Mutations at a nanobody interface with a glycerophosphodiester phosphodiesterase

The target was a glycerophosphodiester phosphodiesterase sequence from an Omnitrophica bacterium: MKHNLLVIGHRGAKGVYPENTLGSIQKAIEAGADMVEIDVHACAGGEIVVMHDDRLERTTDGTGYVSRKSLTYLKGLDAGQGEKVPTLREVLDLIERRIAVNIELKGPGTLGPVLHILGEYVSRHGWTYDQFVVSTFARKHLKRLAKHHPKVRIGALLAYRPWGFIPFARAIRAYSVHLNLRVTSPRLIREAREAQLKVFVWTVNDPIDIDRMRAWGVDGIFTDFPARTS

The starting binder was a 113-residue nanobody: DVQLQASGGGSVQAGGSLRLSCVASQNIEDFFTMGWYRQVPGSQRERVALIFAKGTIYAGSVEGRFTISRDNAKNSIYLQMNNLKPEDSAVYYCRAANLNIYWGQGTQVTVSS

Computed backbone of the complex, before any changes:
């Protein structure tokens, strides 16, 4: 019973390897993660790349906005320890259907191309839609996903304002709600469960908090340290 | 709804072998990951071996001695445990996951010196 916690590698295994890289994702798989979470942006040519920030400076040796750079420029960068900025396609090819993938939409121009790529991988590469969760904070994108792409599992992200959030997530028929640890409570978990929503909590790194999330019966956690939960 | 039935545990002297089996009540191709974990009383469960659609992963303490395998036709996974050591003594559990997690009941493995 207490062992039914899904482990979601946050940006791969961000705590032990450069975030949002193929190496970080491989380490999350090796640590026994059930799922990985990645963040995506569209670059200048419209290709979908994997990176959290809209700017390059924090995680790469590049400068400026991801959305203004060509894929060629981005592939020339060091994303930490010799890792490259991956494309979404490269991440899916690395995973080879071994685990589920949560794809967080971070910027403009991501929704359509991401859905096109997922459709291709489902139709031609043996994936199924139930291996993906597409998540965002942006309620406009959540509504568009719900209306136009009913096969795609939707993760609704909550940062810090829980009022009205669960009714909204239910109304768009989200698969899961992704709650900030700081605002997660037994009451909010119970409300989500009564609405038949999976509850994932982010970012849960401290072993004390991991134990507390297990005790509160959440369905999964996003963690920088997937190995701490096995 | 999903049932996993683990079996094949027992007692063996150090250096011996055992083969664990886990039978699922449904098609195991429906899971992304299956594997074996073990637990000694008073400790947390630890991962022993995982099997995916492609590839396997082992804990360092068992690599080279244990082999996980799968038979889709029998809805089963197996753990072949060779050159067993007293520190391998534990309750062994099989696990299956897609976005839901399922555990089998444990099977005791006891390795005497």
């Amino acid at each position: 019973m207490k062992h039914n916690l899904l482990v979601i590698g946050h940006r791969g295994a961000k705590g032990v390897y450069p975030e949002n890289t193929l190496g970080s994702i491989q380490k999350a798989i090796e640590a026994g993660a059930d799922m990985v979470e990645i963040d995506v942006h569209a670059c200048a040519g419209g290709e979908i790349v994997v990176m959290h920030d809209d700017r390059l400076e924090r995680t790469t040796d590049g400068t400026g906005y991801v959305s203004r750079k060509s894929l060629t420029y981005l592939k020339g960068l060091d994303a930490g320890q010799g890792e490259k900025v991956p494309t979404l396609r490269e991440v899916l090819d690395l995973i080879e259907r071994r685990i589920a993938v949560n794809i967080e939409l971070k910027g403009p121009g991501t929704l359509g191309p991401v859905l096109h790529i997922l459709g291709e991988y489902v139709s031609r590469h043996g994936w199924t839609y139930d291996q993906f969760v597409v998540s965002t904070f942006a309620r406009k994108h959540l509504k568009r996903l719900a209306k136009h792409h009913p096969k795609v599992r939707i993760g609704a992200l909550l940062a810090y304002r829980p009022w009205g959030f669960i009714p909204f997530a239910r109304a768009i028929r989200a698969y899961s709600v992704h709650l900030n640890l700081r605002v997660t409570s037994p009451r909010l978990i119970r409300e989500a469960r009564e609405a038949q929503l999976k509850v994932f909590v982010w970012t849960v790194n401290d072993p004390i908090d991991i134990d507390r999330m297990r005790a509160w019966g959440v369905d999964g956690i996003f963690t920088d340290f997937p190995a701490r939960t096995s | 709804d999903v049932q996993l039935q683990a079996s094949g545990g027992g007692s063996v002297q150090a250096g011996g072998s055992l083969r664990l089996s886990c039978v699922a009540s449904q098609n195991i191709e429906d899971f992304f990951t299956m594997g074996w974990y073990r637990q000694v009383p008073g400790s947390q469960r630890e991962r022993v071996a995982l099997i995916f659609a492609k590839g396997t992963i082992y804990a360092g303490s068992v690599e080279g001695r244990f082999t996980i395998s799968r038979d889709n036709a029998k809805n089963s996974i197996y753990l072949q445990m060779n050159n067993l050591k007293p520190e391998d003594s534990a309750v062994y559990y099989c696990r299956a996951a897609n976005l839901n997690i399922y555990w089998g009941q444990g099977t005791q493995v006891t390795v005497s010196s």

The site on the target comprised the N-terminal residues His3 to Leu6, the stretch from helical Ile29 through a loop to Met35, and the charged loop around Glu96 and Arg98. Target strands contributed Ala100 and Lys198, another helix Asp130 and Gln131, and another loop Tyr175. Numbering is sequential along each chain and follows no antibody scheme.

All structures and binding changes were computed predictions, not measurements. Each mutant was made from the working design, the best one up to that point.

As a result of mutating leucine 99 to methionine in CDR3, predicted affinity increased. Leucine had lain against target Met35, Ala100 and Tyr175, and methionine kept the contacts with Met35 and Tyr175. With no new partner gained, the flexible, unbranched chain may simply have fitted this hydrophobic patch better. The mutant became the working design.

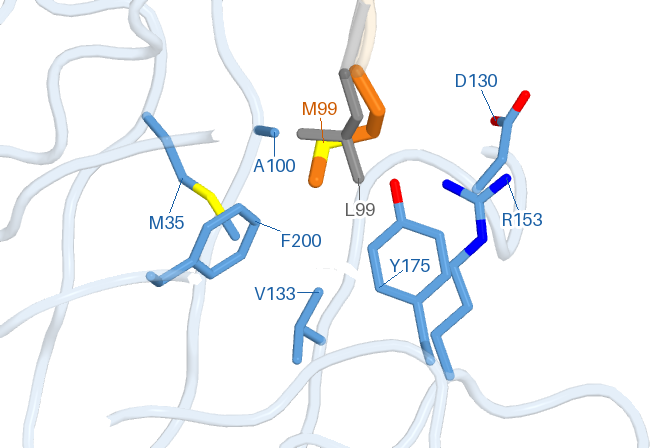
Leucine 99 to methionine near target Met35 and Tyr175, with the old side chain gray, the new one orange and target residues blue. Throughout, dashed lines are the polar contacts of just the one model drawn; a bond that most other predictions lack is treated as absent in the text.

The leucine 50 to tyrosine mutant, altered in CDR2, was predicted to be a weaker binder than the working design. Leucine had only grazed target Ile29 and Gly32, whereas tyrosine rested against Gly32. Elsewhere, binder Phe32 lost contact with target Asp130, and binder Thr33 lost its hydrogen bond to the backbone of target Arg98, suggesting that the larger ring displaced CDR1. Leucine was retained.

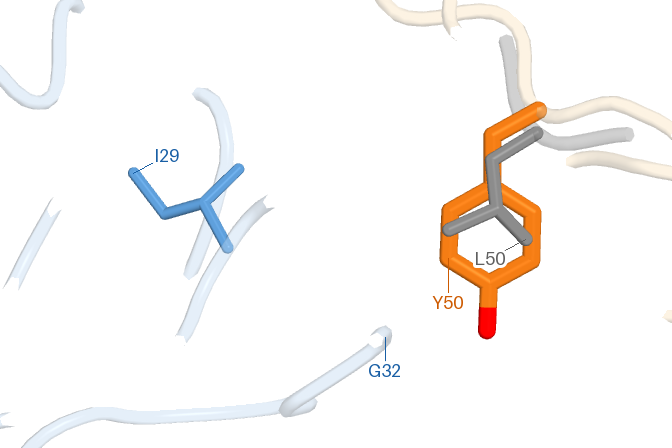
Leucine 50 to tyrosine beside target Ile29 and Gly32.

Introduced together, phenylalanine 32 to tyrosine, phenylalanine 52 to valine, lysine 54 to arginine and isoleucine 101 to histidine produced a large loss in predicted binding. The original residues, spread over all three CDRs, had met the target at Ala100, Asp130 and Gln131 (binder Phe32), Arg98 (Phe52), Glu96 (Lys54) and Asn4 to Leu6 (Ile101). The mutant could not be placed reliably on the target, so no single mutation could be blamed, and all were dropped.

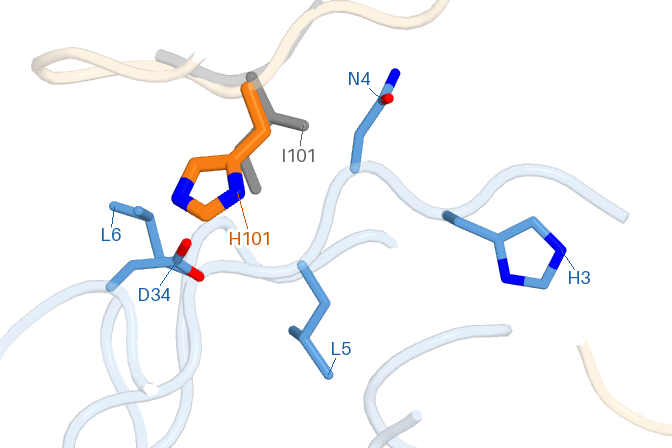
Isoleucine 101 to histidine, overlaid on the earlier pose near target Asn4, Leu5 and Leu6.

Methionine 99 to tryptophan was modeled next, and it appeared to impair binding severely. Tryptophan kept methionine's contacts with target Met35 and Tyr175, added Ala100, Asp130, Val133 and Phe200, and hydrogen-bonded to the Asp130 backbone. These richer contacts did not explain the loss, although the rigid indole may have been too bulky to fit without strain. Methionine stayed.

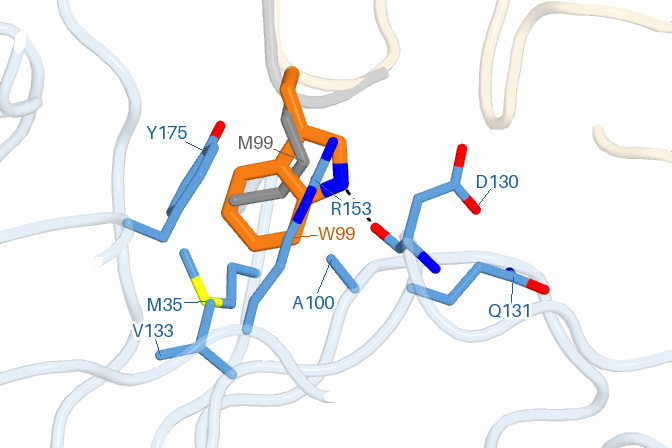
Methionine 99 to tryptophan among target Met35, Ala100, Asp130, Val133 and Tyr175.

Combining phenylalanine 32 to tyrosine, leucine 50 to histidine and arginine 95 to serine gave a mutant expected to bind far more loosely than the working design. No dependable pose emerged, and it was discarded. Serine could not have preserved the salt bridge from CDR3 Arg95 to target Asp34, a plausible cause that was not tested alone.

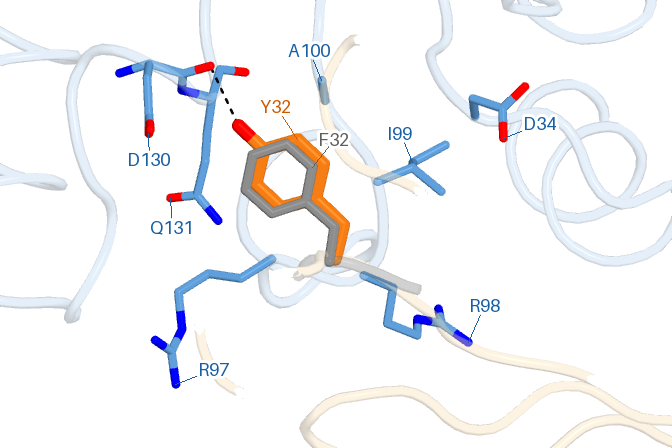
Phenylalanine 32 to tyrosine near target Ala100, Asp130 and Gln131.

As a result of mutating phenylalanine 52 to aspartate in CDR2, computed affinity fell sharply. Aspartate still touched target Arg98, as the ring had, but binder Lys54 now sat close to that similarly charged arginine. Binder Phe32, Thr33 and Ile57 also lost their respective contacts with target Asp130, Arg98 and Ile29. An aromatic face apparently suited this arginine better than an opposite charge did, and phenylalanine was kept.

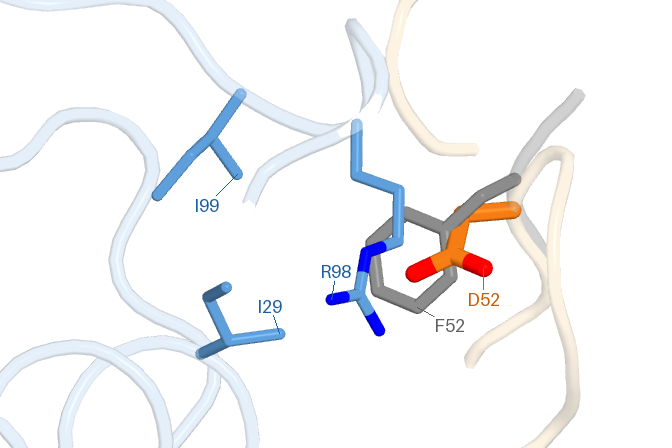
Phenylalanine 52 to aspartate beside target Ile29, Arg98 and Ile99.

A mutant carrying glutamate 29 to threonine, phenylalanine 32 to tyrosine and threonine 33 to isoleucine in CDR1, with isoleucine 101 to valine in CDR3, was built from the working design. It was predicted to be the stronger binder. Tyrosine kept the ring's contacts with target Ala100 and Gln131 and now hydrogen-bonded to the Asp130 backbone. Valine preserved the packing along target Asn4 to Leu6, and its backbone gained a hydrogen bond to Asn4. Binder Ile33 gave up threonine's bond to target Arg98 and only brushed the surface, while binder position 29 made no lasting contact in either form.

In the framework, Tyr37 and Arg45 reached target Ser230, and Arg47 settled against target Glu30. Packing was lost between binder Arg45 and target His3, and between binder Lys54 and target Glu96. The new hydrogen bonds may have helped, but no mutation could be credited individually. All four were carried forward.

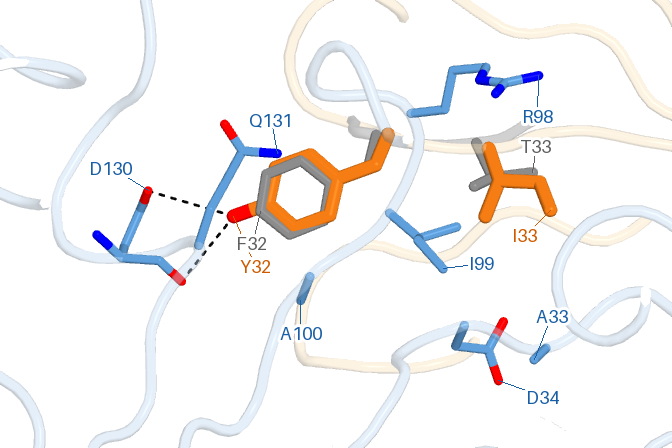
Phenylalanine 32 to tyrosine and threonine 33 to isoleucine near target Asp34, Arg98, Ala100 and Asp130.

Introduced into the new working design, isoleucine 33 to threonine, phenylalanine 52 to leucine, threonine 56 to glycine and valine 101 to isoleucine produced a steep loss in modeled binding. The pose was uncertain, and the set was rejected. Two mutations merely restored starting residues, so suspicion fell on CDR2. There, leucine replaced the ring lying against target Ile29 and Arg98, and glycine might have loosened the loop, although binder Thr56 had made no consistent target contact.

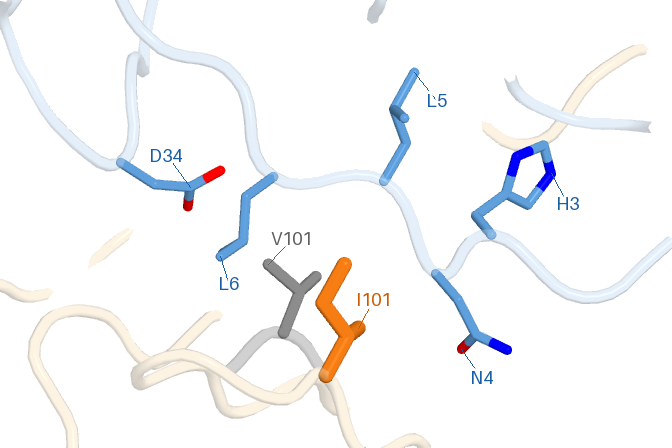
Valine 101 to isoleucine alongside target Asn4, Leu5 and Leu6.

Alanine 53 to valine and isoleucine 57 to leucine in CDR2 were modeled with alanine 97 to valine in CDR3, and together they appeared to enhance binding. Binder Val53 lightly touched target Arg97, where alanine had made no stable contact. Leu57 stayed against target Glu30 but no longer met Ile29, and Val97 lay against target Asp34 as alanine had.

Elsewhere, binder Tyr32 gained a hydrogen bond to the backbone of target Asp34, binder Ile33 closed against the same residue, and binder Met99 reached target Leu6. Binder Arg45, Arg47 and Phe52 lost packing with target Ser230, Glu30 and Ile29, respectively. This pattern suggested that the nanobody had reseated around target Asp34, though the responsible mutation was not isolated. All three entered the working design.

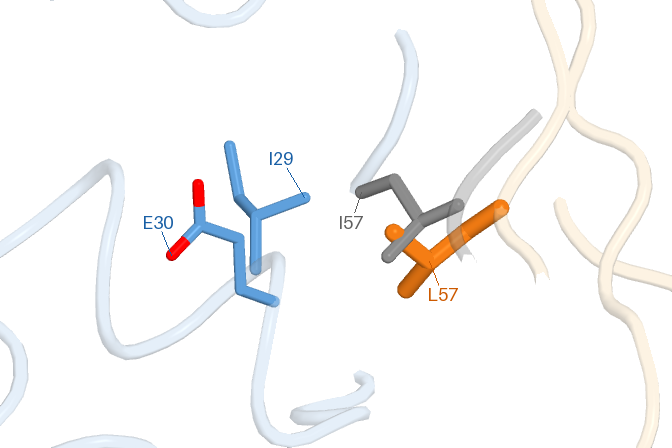
Isoleucine 57 to leucine beside target Ile29 and Glu30.

With tyrosine 32 to isoleucine, isoleucine 33 to phenylalanine, methionine 99 to isoleucine and valine 101 to isoleucine, predicted binding was far looser than that of the working design. The mutant found no trustworthy placement and was dropped. Losing tyrosine's bond to target Asp34, or putting a branched chain where methionine had met target Leu6, Met35 and Tyr175, could have contributed.

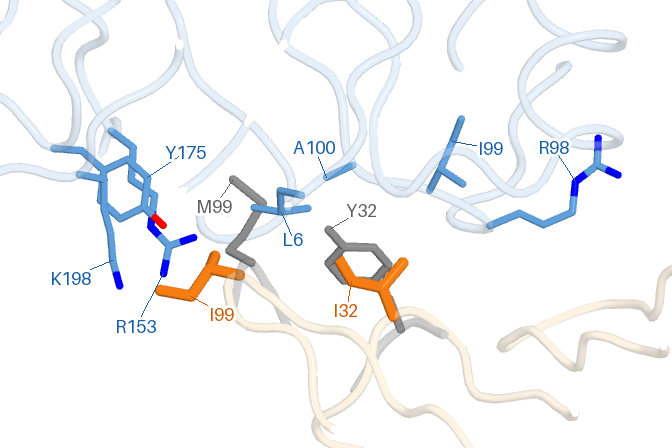
Methionine 99 to isoleucine and tyrosine 32 to isoleucine near target Leu6, Ala100 and Tyr175.

As a result of threonine 29 to leucine, tyrosine 32 to phenylalanine, phenylalanine 52 to glycine and leucine 57 to isoleucine, predicted affinity decreased greatly. The complex was too uncertain for new contacts to be read. Binder Phe32 and Ile57 had been tolerated earlier, which tentatively implicated removal of the ring against target Arg98. The working design was unchanged.

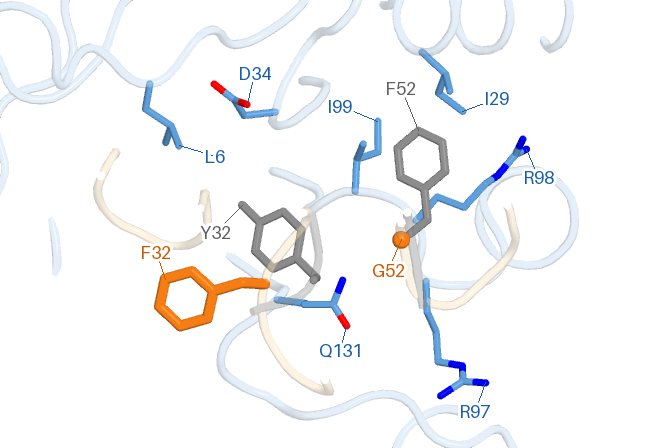
Tyrosine 32 to phenylalanine and phenylalanine 52 to glycine, overlaid on the earlier pose near target Asp34, Arg98 and Gln131.

The mutant with tyrosine 32 to valine, phenylalanine 52 to tryptophan and methionine 99 to glutamine was predicted to be much the weaker binder. It lacked a reliable pose and was set aside. Valine removed the ring facing target Ile99, Ala100 and Gln131, tryptophan enlarged the one facing target Arg98, and glutamine brought a polar amide to methionine's hydrophobic patch. Any of these might have been responsible.

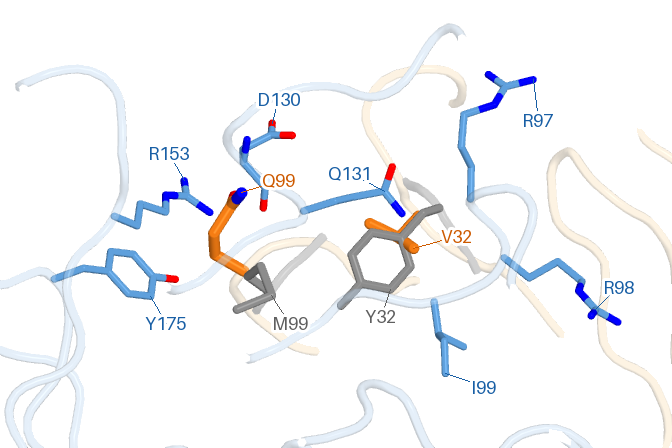
Methionine 99 to glutamine and tyrosine 32 to valine, overlaid on the earlier pose near target Ile99, Gln131 and Tyr175.

Introduced jointly, isoleucine 33 to valine, leucine 50 to valine, phenylalanine 52 to arginine and lysine 54 to tyrosine produced a large loss in computed binding. The binding orientation was unresolved, and none was kept. Arginine would presumably have been repelled by target Arg98, and tyrosine could not replace lysine's salt bridge to target Glu96. The valines also shortened side chains that had faced target Asp34 and Gly32.

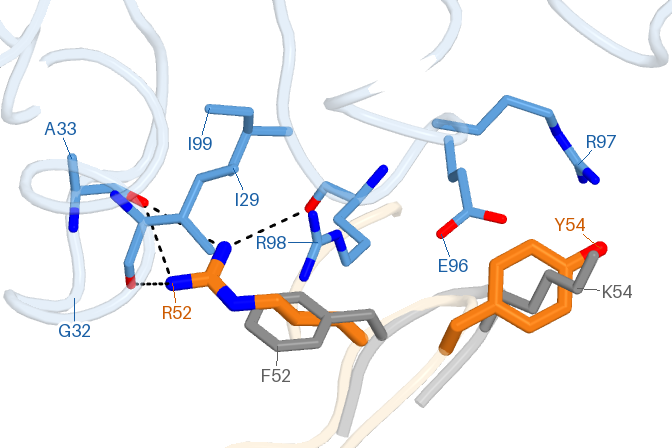
Phenylalanine 52 to arginine and lysine 54 to tyrosine near target Glu96, Arg97 and Arg98.

Tyrosine 32 to glutamate, isoleucine 33 to valine, lysine 54 to leucine and asparagine 100 to phenylalanine were modeled together and appeared to impair binding heavily. No convincing complex formed, and the mutant was rejected. Possible causes included a new negative charge near target Asp34, loss of the salt bridge to target Glu96, and loss of the hydrogen bond from CDR3 Asn100 to target Lys198.

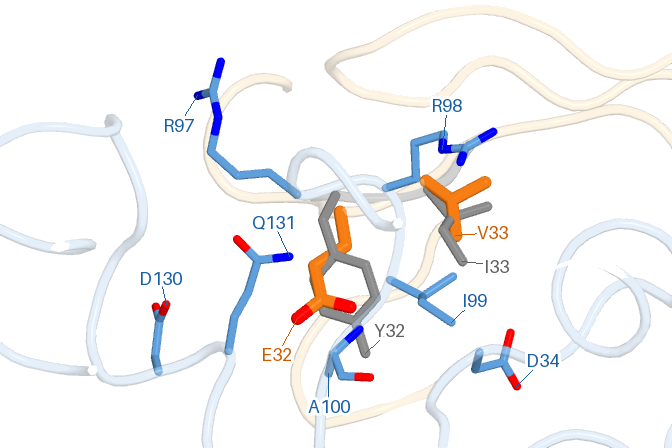
Tyrosine 32 to glutamate and isoleucine 33 to valine, overlaid on the earlier pose near target Asp34, Ala100 and Gln131.

The best design carried Thr29, Tyr32, Ile33, Val53, Leu57, Val97, Met99 and Val101. Its interface was modeled with confidence, and it was predicted to bind far better than the starting nanobody.

Its sequence was: DVQLQASGGGSVQAGGSLRLSCVASQNITDFYIMGWYRQVPGSQRERVALIFVKGTLYAGSVEGRFTISRDNAKNSIYLQMNNLKPEDSAVYYCRAVNMNVYWGQGTQVTVSS

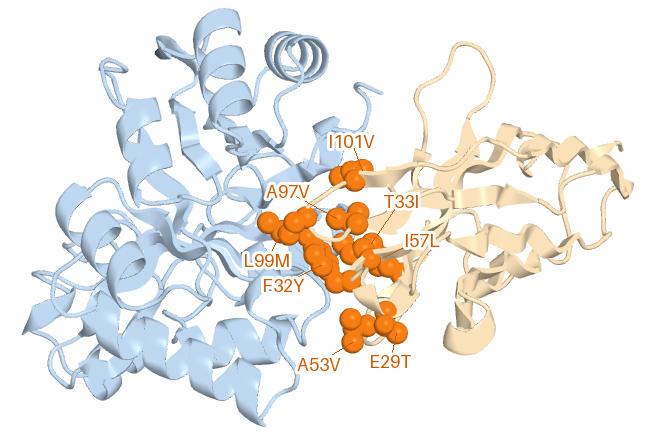
The whole final complex, with the target pale blue, the binder pale orange and side chains that differ from the start as orange spheres.

Overall, the predictions favored aromatic rings at binder positions 32 and 52: tyrosine against target Ile99, Ala100 and Gln131, bonded to the Asp34 backbone, and phenylalanine against target Arg98. They favored flexible, hydrophobic methionine at binder position 99, facing target Leu6, Met35 and Tyr175. Modest aliphatic side chains completed the packing, with binder Ile33 and Val97 at target Asp34, Leu57 at target Glu30, and Val101 at target Asn4 and Leu6, although these arose only in combinations. The best design also retained salt bridges from binder Lys54 and Arg95 to target Glu96 and Asp34, a hydrogen bond from binder Asn100 to target Lys198, and bonds from framework Arg47 and Trp103 to the target backbone.

The predictions disfavored bulky tyrosine at binder position 50, tryptophan at 99 and aspartate at 52, each tested alone. They also disfavored every combination that replaced binder Phe52, Lys54, Arg95 or Asn100, or removed the ring at binder position 32, though the individual costs of those mutations remained unresolved.